Side-chain changes in a minibinder against the cyclin-dependent kinases regulatory subunit

The target was the eukaryotic cyclin-dependent kinases regulatory subunit.

Target sequence: MSVKDIYYSDKYYDDEYEYRHVVLPKDIAKLVPKTHLMTENEWRAIGVQQSRGWVHYMVHQPEPHILLFRRPITKT

Starting minibinder: GELERIFDEAVREISEEARRDPEARRLARLVDMLESVRRARRADAALVFLFELARILGRSGVVPLARLVRRYYERYRAVYERLR

Predicted starting complex, target first:
Amino acid sequence: MSVKDIYYSDKYYDDEYEYRHVVLPKDIAKLVPKTHLMTENEWRAIGVQQSRGWVHYMVHQPEPHILLFRRPITKT
Amino acid sequence: GELERIFDEAVREISEEARRDPEARRLARLVDMLESVRRARRADAALVFLFELARILGRSGVVPLARLVRRYYERYRAVYERLR
């Protein structure tokens, strides 16, 4: 039902990291742990699909259904 | 709506300030992300991006721009919370 409704932002960058935010629909958002930032296995288990290396690194408390991801910049 | 007007103003003003600040040039692509966020037309994503933009600019030492973004975040958040 809701995995198709997951919204993935375009990527954005500073000098060290690339970033992305992922907006979860309500039913999936209920599965986000309140006690810790998720490991890769955990966010894949709730339905987030993205390449390896993304780290769930921060919570924006007013909108906990939005996952904040970053990973080190891979030089291209 | 009111949220869209605030965000449109934010995109304009933040982009103009970033062009005037030589310290912001190394983060120009980050500032350019404002357009992508506007096109997504999601108020929740817009709020989060303003939060993150201010934080990243502050970490990177682009303080005047970070403060401008923070002011727009606070305005946007106030309206966002009222309309929920």

All structures and all effects on binding described here came from prediction, not from measurement.

The first trial made the changes V48R/E52V in the binder's third helix, and the predicted effect was strongly negative. In the starting design, which served as the parent, V48 lay against target H60 and I66, while E52 hydrogen-bonded to target Y12 and Y57. The variant could not be placed reliably on the target. A long, charged arginine may have fitted the valine's site poorly, and valine at 52 had no polar group to offer the tyrosines.

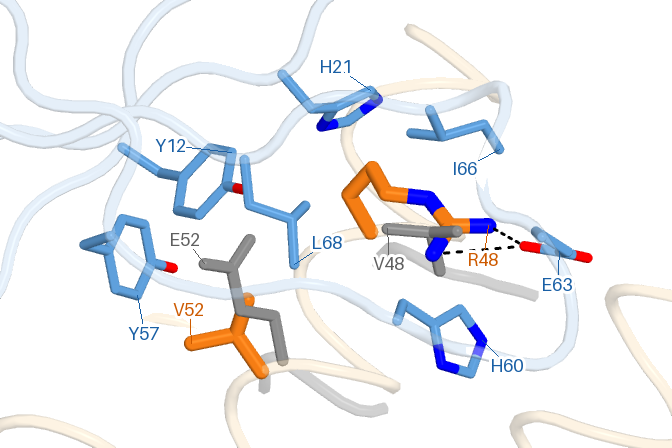
V48R/E52V among target Y12, Y57, H60 and I66, with old side chains in gray, new ones in orange and target residues in blue. Only one of the repeated predictions is pictured each time, with dashes for its possible hydrogen bonds; a bond that most other predictions lack is treated as absent in the text.

R26K/D44Q/E52F, in the second trial, also had a large negative predicted effect. The parent's R26 formed a salt bridge with target D15, and its D44 a hydrogen bond with target H65. Lysine and glutamine could in principle have kept such bonds, whereas phenylalanine could not replace those of E52. That made position 52 a plausible cause, although no dependable complex emerged to confirm it.

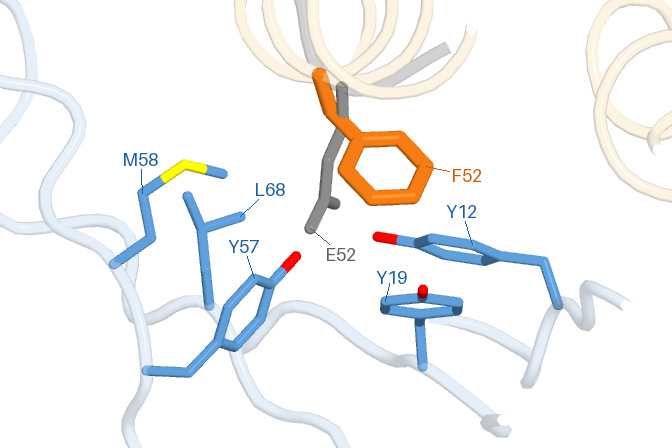
E52F beside target Y12, Y57 and L68.

The third trial, M33T/R42M, was neutral in its predicted effect, and the parent was retained. In the second helix, the shorter T33 still touched target Y12 but no longer D10. The loop residue M42 kept the arginine's contact with target Y7 and added V23, so a small gain may have offset a small loss.

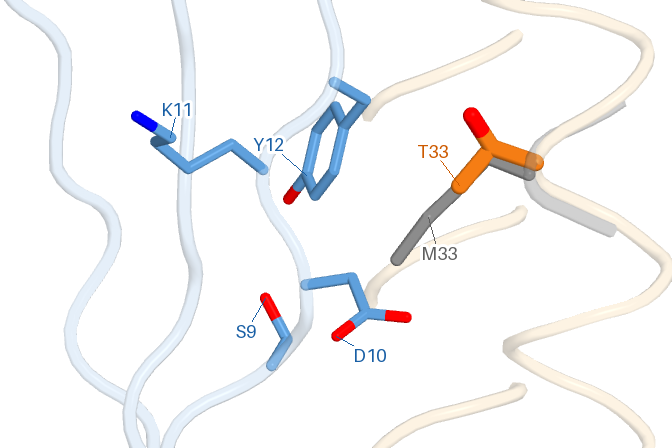
M33T next to target D10 and Y12.

For R42K/R59S in the fourth trial, the predicted effect was negative. Neither new residue held a steady contact: position 42 left target Y7, and position 59 gave up salt bridges to target D14 and E16. Binder S36 also lost its hydrogen bond to target D10. Removing a positive charge from beside that acidic loop probably contributed.

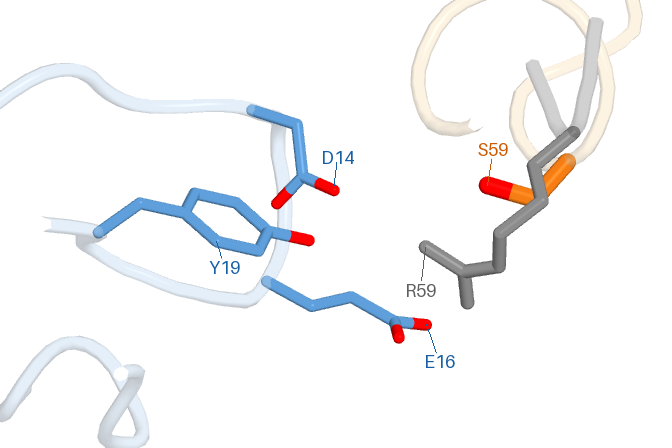
R59S near target D14, E16 and Y19.

The fifth trial introduced V48H/R55F, with a strongly negative predicted effect. No binding arrangement was modelled with confidence. Histidine was bulkier and more polar than the valine that had rested on target H60 and I66, and phenylalanine could not reproduce the hydrogen bond from binder R55 to target Y57. Either change could have been responsible.

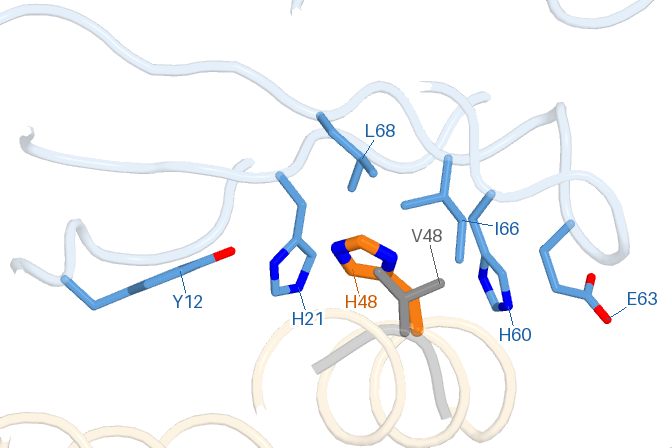
V48H among target H21, H60, I66 and L68.

In the sixth trial, V48K/E52I produced another large negative predicted effect. Like the first pair of changes, it put a charge at a nonpolar contact and removed the carboxylate that bonded to target Y12 and Y57. The binder's placement again became uncertain, perhaps for the same reasons.

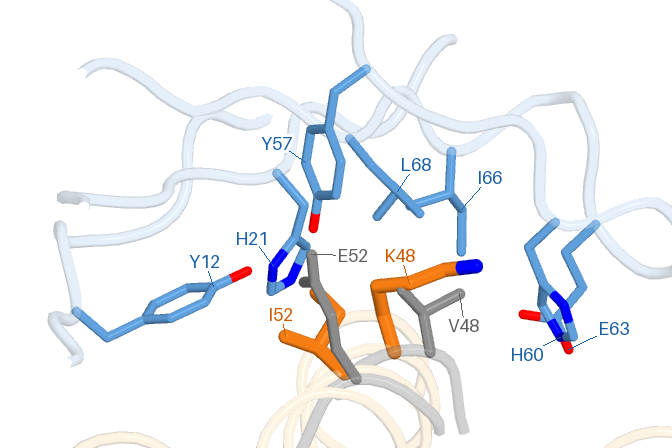
V48K/E52I with target Y12, Y57, H60 and I66.

D44Y/E52N followed in the seventh trial, and its predicted effect was strongly negative. Asparagine was polar but uncharged, so it may have been a weaker partner for the two target tyrosines. Alternatively, the large ring at 44 may have crowded target H65 and I66, where the aspartate had sat. The lack of a trustworthy complex left the question open.

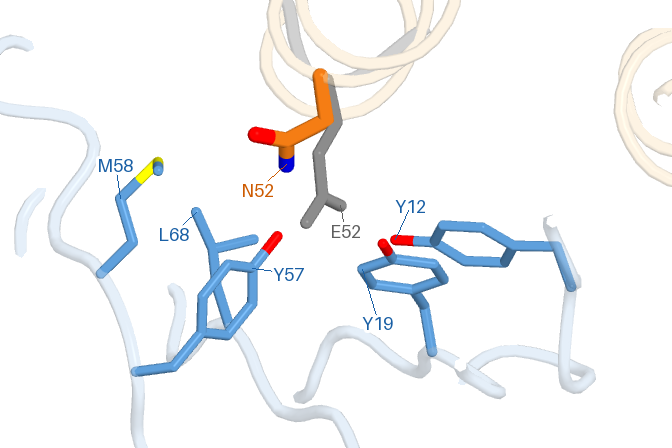
E52N, with the variant laid onto the parent's pose, near target Y12 and Y57.

The eighth trial combined L47Y/F51H/Y73H, whose predicted effect was about neutral, leaving the starting design as the parent. Where L47 had touched only target H60, Y47 also reached P62 and E63. However, H51 lost the phenylalanine's contact with target M58, H73 only grazed the target H60 to which Y73 had hydrogen-bonded, and binder E52 parted from target Y12. The broader contact at 47 may have balanced these losses.

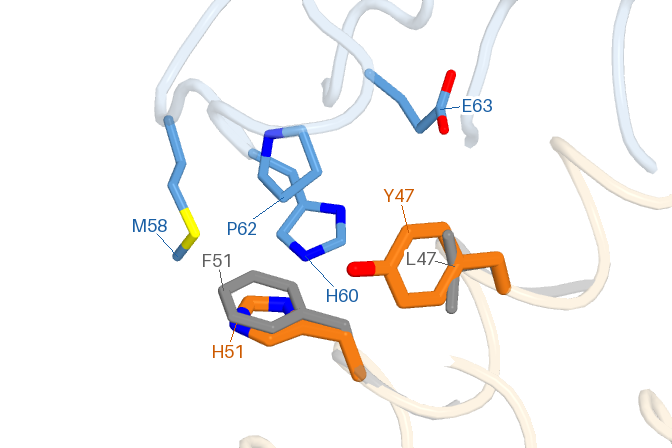
L47Y/F51H beside target M58, H60, P62 and E63.

With D44E/L47Y in the ninth trial, the predicted effect was positive, and this variant became the parent. Y47 again spread over target H60, P62 and E63, this time with binder F51 and Y73 intact. E44 preserved the aspartate's contacts with target H65 and I66, despite approaching the like-charged E63, and binder V48 gained target L68. Binder S36 lost its bond to target D10, and Y80 its hold on target E63. An aromatic ring suited to histidine and proline surfaces could explain the gain, but neither change was tested alone.

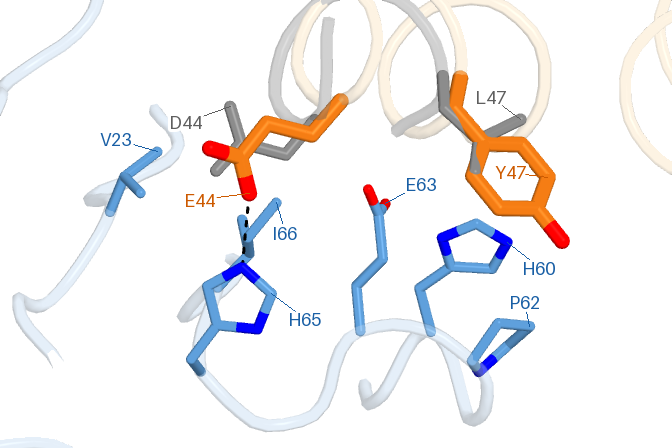
D44E/L47Y with target H60, P62, E63, H65 and I66.

The tenth trial, L27E/F49V, had a strongly negative predicted effect. L27 had rested against target D14, whereas E27 found no steady partner, possibly because the two acids repelled each other. The smaller V49 touched target H21 in place of Y12. Binder L30 also left that tyrosine, and E44 lost its bond to target H65, suggesting a disturbance well beyond the changed residues.

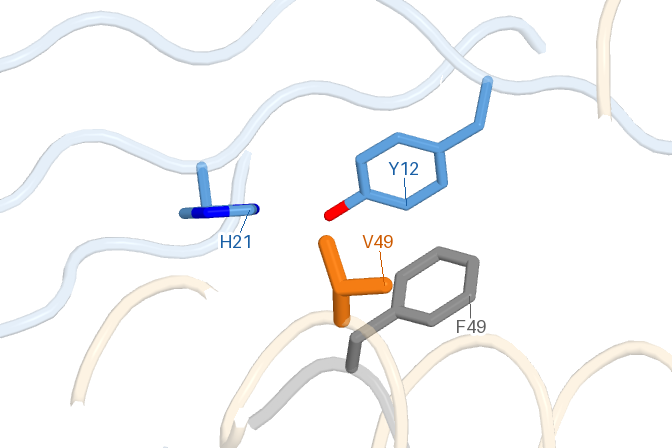
F49V near target Y12 and H21.

A large negative predicted effect followed F51G/R59D in the eleventh trial. Glycine removed a ring that had covered target M58, H60 and L68, and may have weakened the third helix. Aspartate reversed the charge that had paired with target D14 and E16. Both were plausible reasons why no convincing complex was obtained.

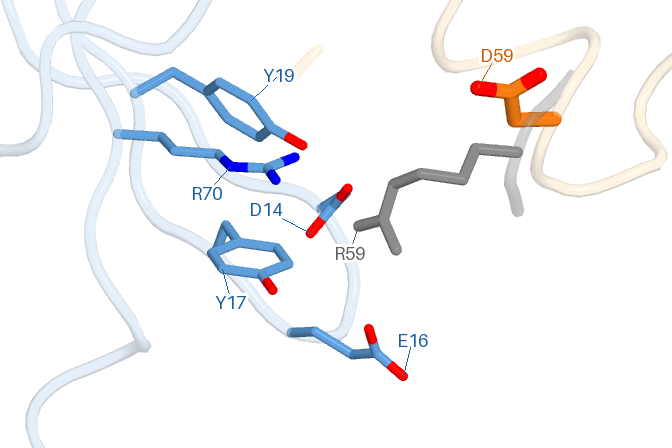
R59D beside target D14, E16, Y19 and R70.

The twelfth trial tested R29M/Y47S, and the predicted effect was strongly negative. M29 touched target Y13 just as the arginine had, but S47 lost all of the tyrosine's contacts with target H60, P62 and E63. Binder E44 no longer bonded to target H65, and new contacts with target Y7, D10 and H21 did not compensate. The missing ring at 47 seemed the likelier cause.

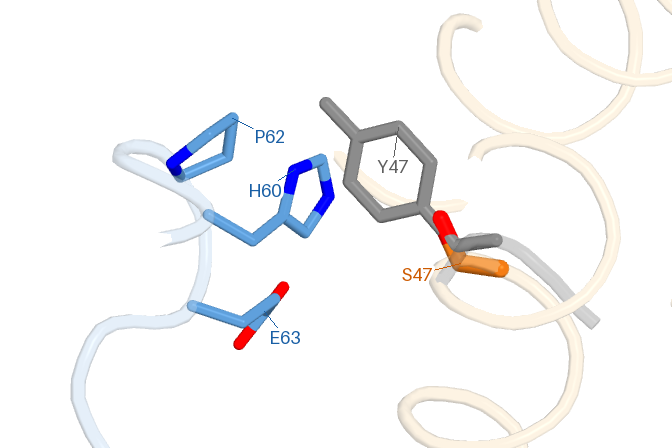
Y47S next to target H60, P62 and E63.

For L30W/R55Y/I56L, the thirteenth trial, the predicted effect was large and negative. W30 extended from target Y12 to D14 and Y19, Y55 stayed on target M58, and L56 kept target Y19 but lost D14. Meanwhile, the salt bridges from binder R26 to target D15 and from binder R59 to target D14 disappeared. The bulky indole may have won its contacts at the expense of these charge pairs.

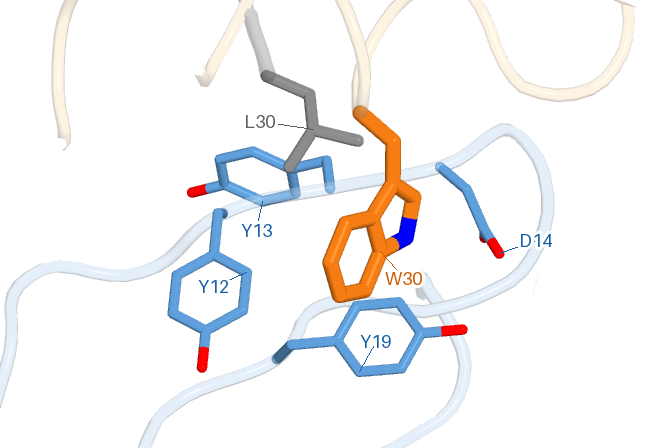
L30W among target Y12, Y13, D14 and Y19.

Y47M/V48A/R75L gave a strongly negative predicted effect in the fourteenth trial, with no reliable placement of the binder. R75 had made no steady contact with the target, which pointed toward the other two changes. Methionine lacked the flat ring of Y47, and alanine was probably too small for the space V48 had filled among target H21, H60, I66 and L68.

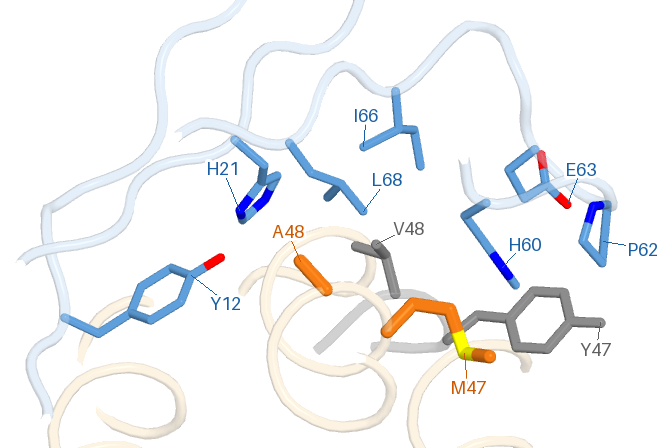
Y47M/V48A with target H21, H60, P62, I66 and L68.

In the fifteenth trial, D32E/A45L/F51W had a positive predicted effect, and all three changes passed into the parent. W51 kept the phenylalanine's contacts with target M58, H60 and L68 and added V59. L45 reached target Y7, which alanine had not, while position 32 remained without a steady partner. The added nonpolar contact apparently outweighed the loss of both salt bridges from binder R59, although the share of each change was unresolved.

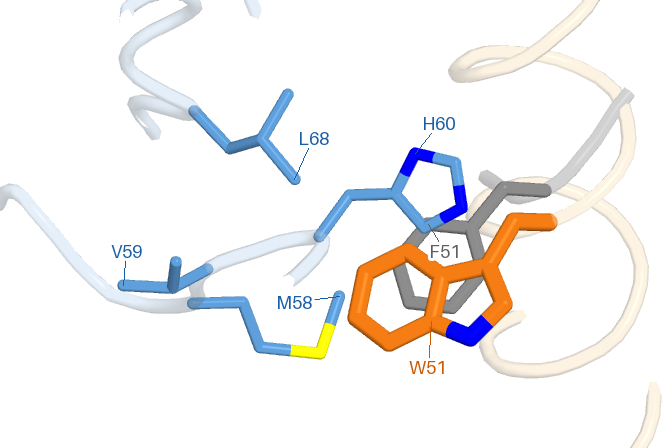
F51W beside target M58, V59, H60 and L68.

The sixteenth trial made A40K/E52D; the predicted effect was positive, and both changes were kept. D52 retained the hydrogen bonds to target Y12 and Y57 without the glutamate's packing against Y12 and L68. K40 only brushed target Y7, where alanine had made no steady contact. Binder I56 gained target Y12, and M33 regained target D10. The shorter acid may have let its neighbours settle closer, though a contribution from K40 could not be excluded.

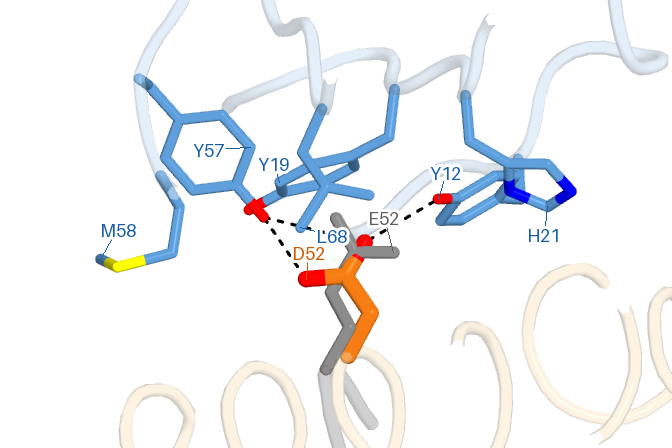
E52D among target Y12, Y19, Y57 and L68.

The best design overall carried D32E/A40K/D44E/A45L/L47Y/F51W/E52D and was predicted to bind far better than the starting design. Its interface was modelled with confidence and included both salt bridges from binder R59.

Final minibinder: GELERIFDEAVREISEEARRDPEARRLARLVEMLESVRRKRRAELAYVFLWDLARILGRSGVVPLARLVRRYYERYRAVYERLR

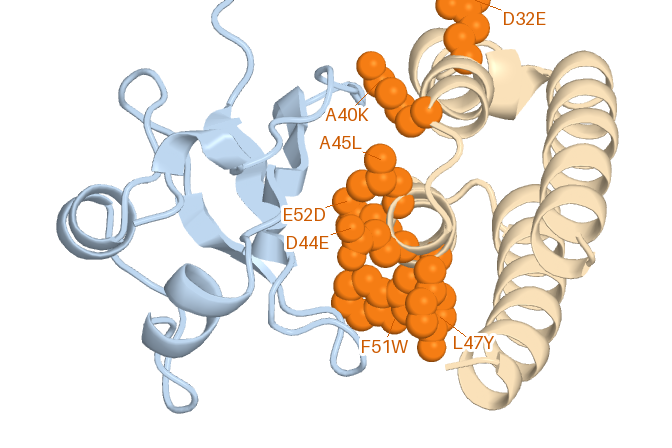
The final complex, with the target in pale blue, the binder in pale orange and side chains that differ from the start as orange spheres.

Taken together, the predictions favored a binder whose third helix carried the interface across the target's strands and adjoining loops. The preferred binder residues were tyrosine at 47 against target H60 and P62, compact valine at 48 against target I66 and L68, a large aromatic at 51 over target M58, and leucine at 45 by target Y7. They also included an acid at 52, aspartate in the best design, to bond with target Y12 and Y57, with binder L30 and F49 packed around the first of these. At the edges, the predictions favored an acid at 44 for target H65, and arginines at 26 and 59 facing the target's acidic D14 to E16 loop.

Because changes always came in groups, these preferences remained inferences. The disfavored variants put a charged, bulkier or smaller residue at 48, removed the carboxylate at 52, cut the rings at 47, 49 or 51 down to small residues, or lost the positive charge at 59. Added acid or bulk beside the target's acidic loop likewise accompanied weaker predicted binding.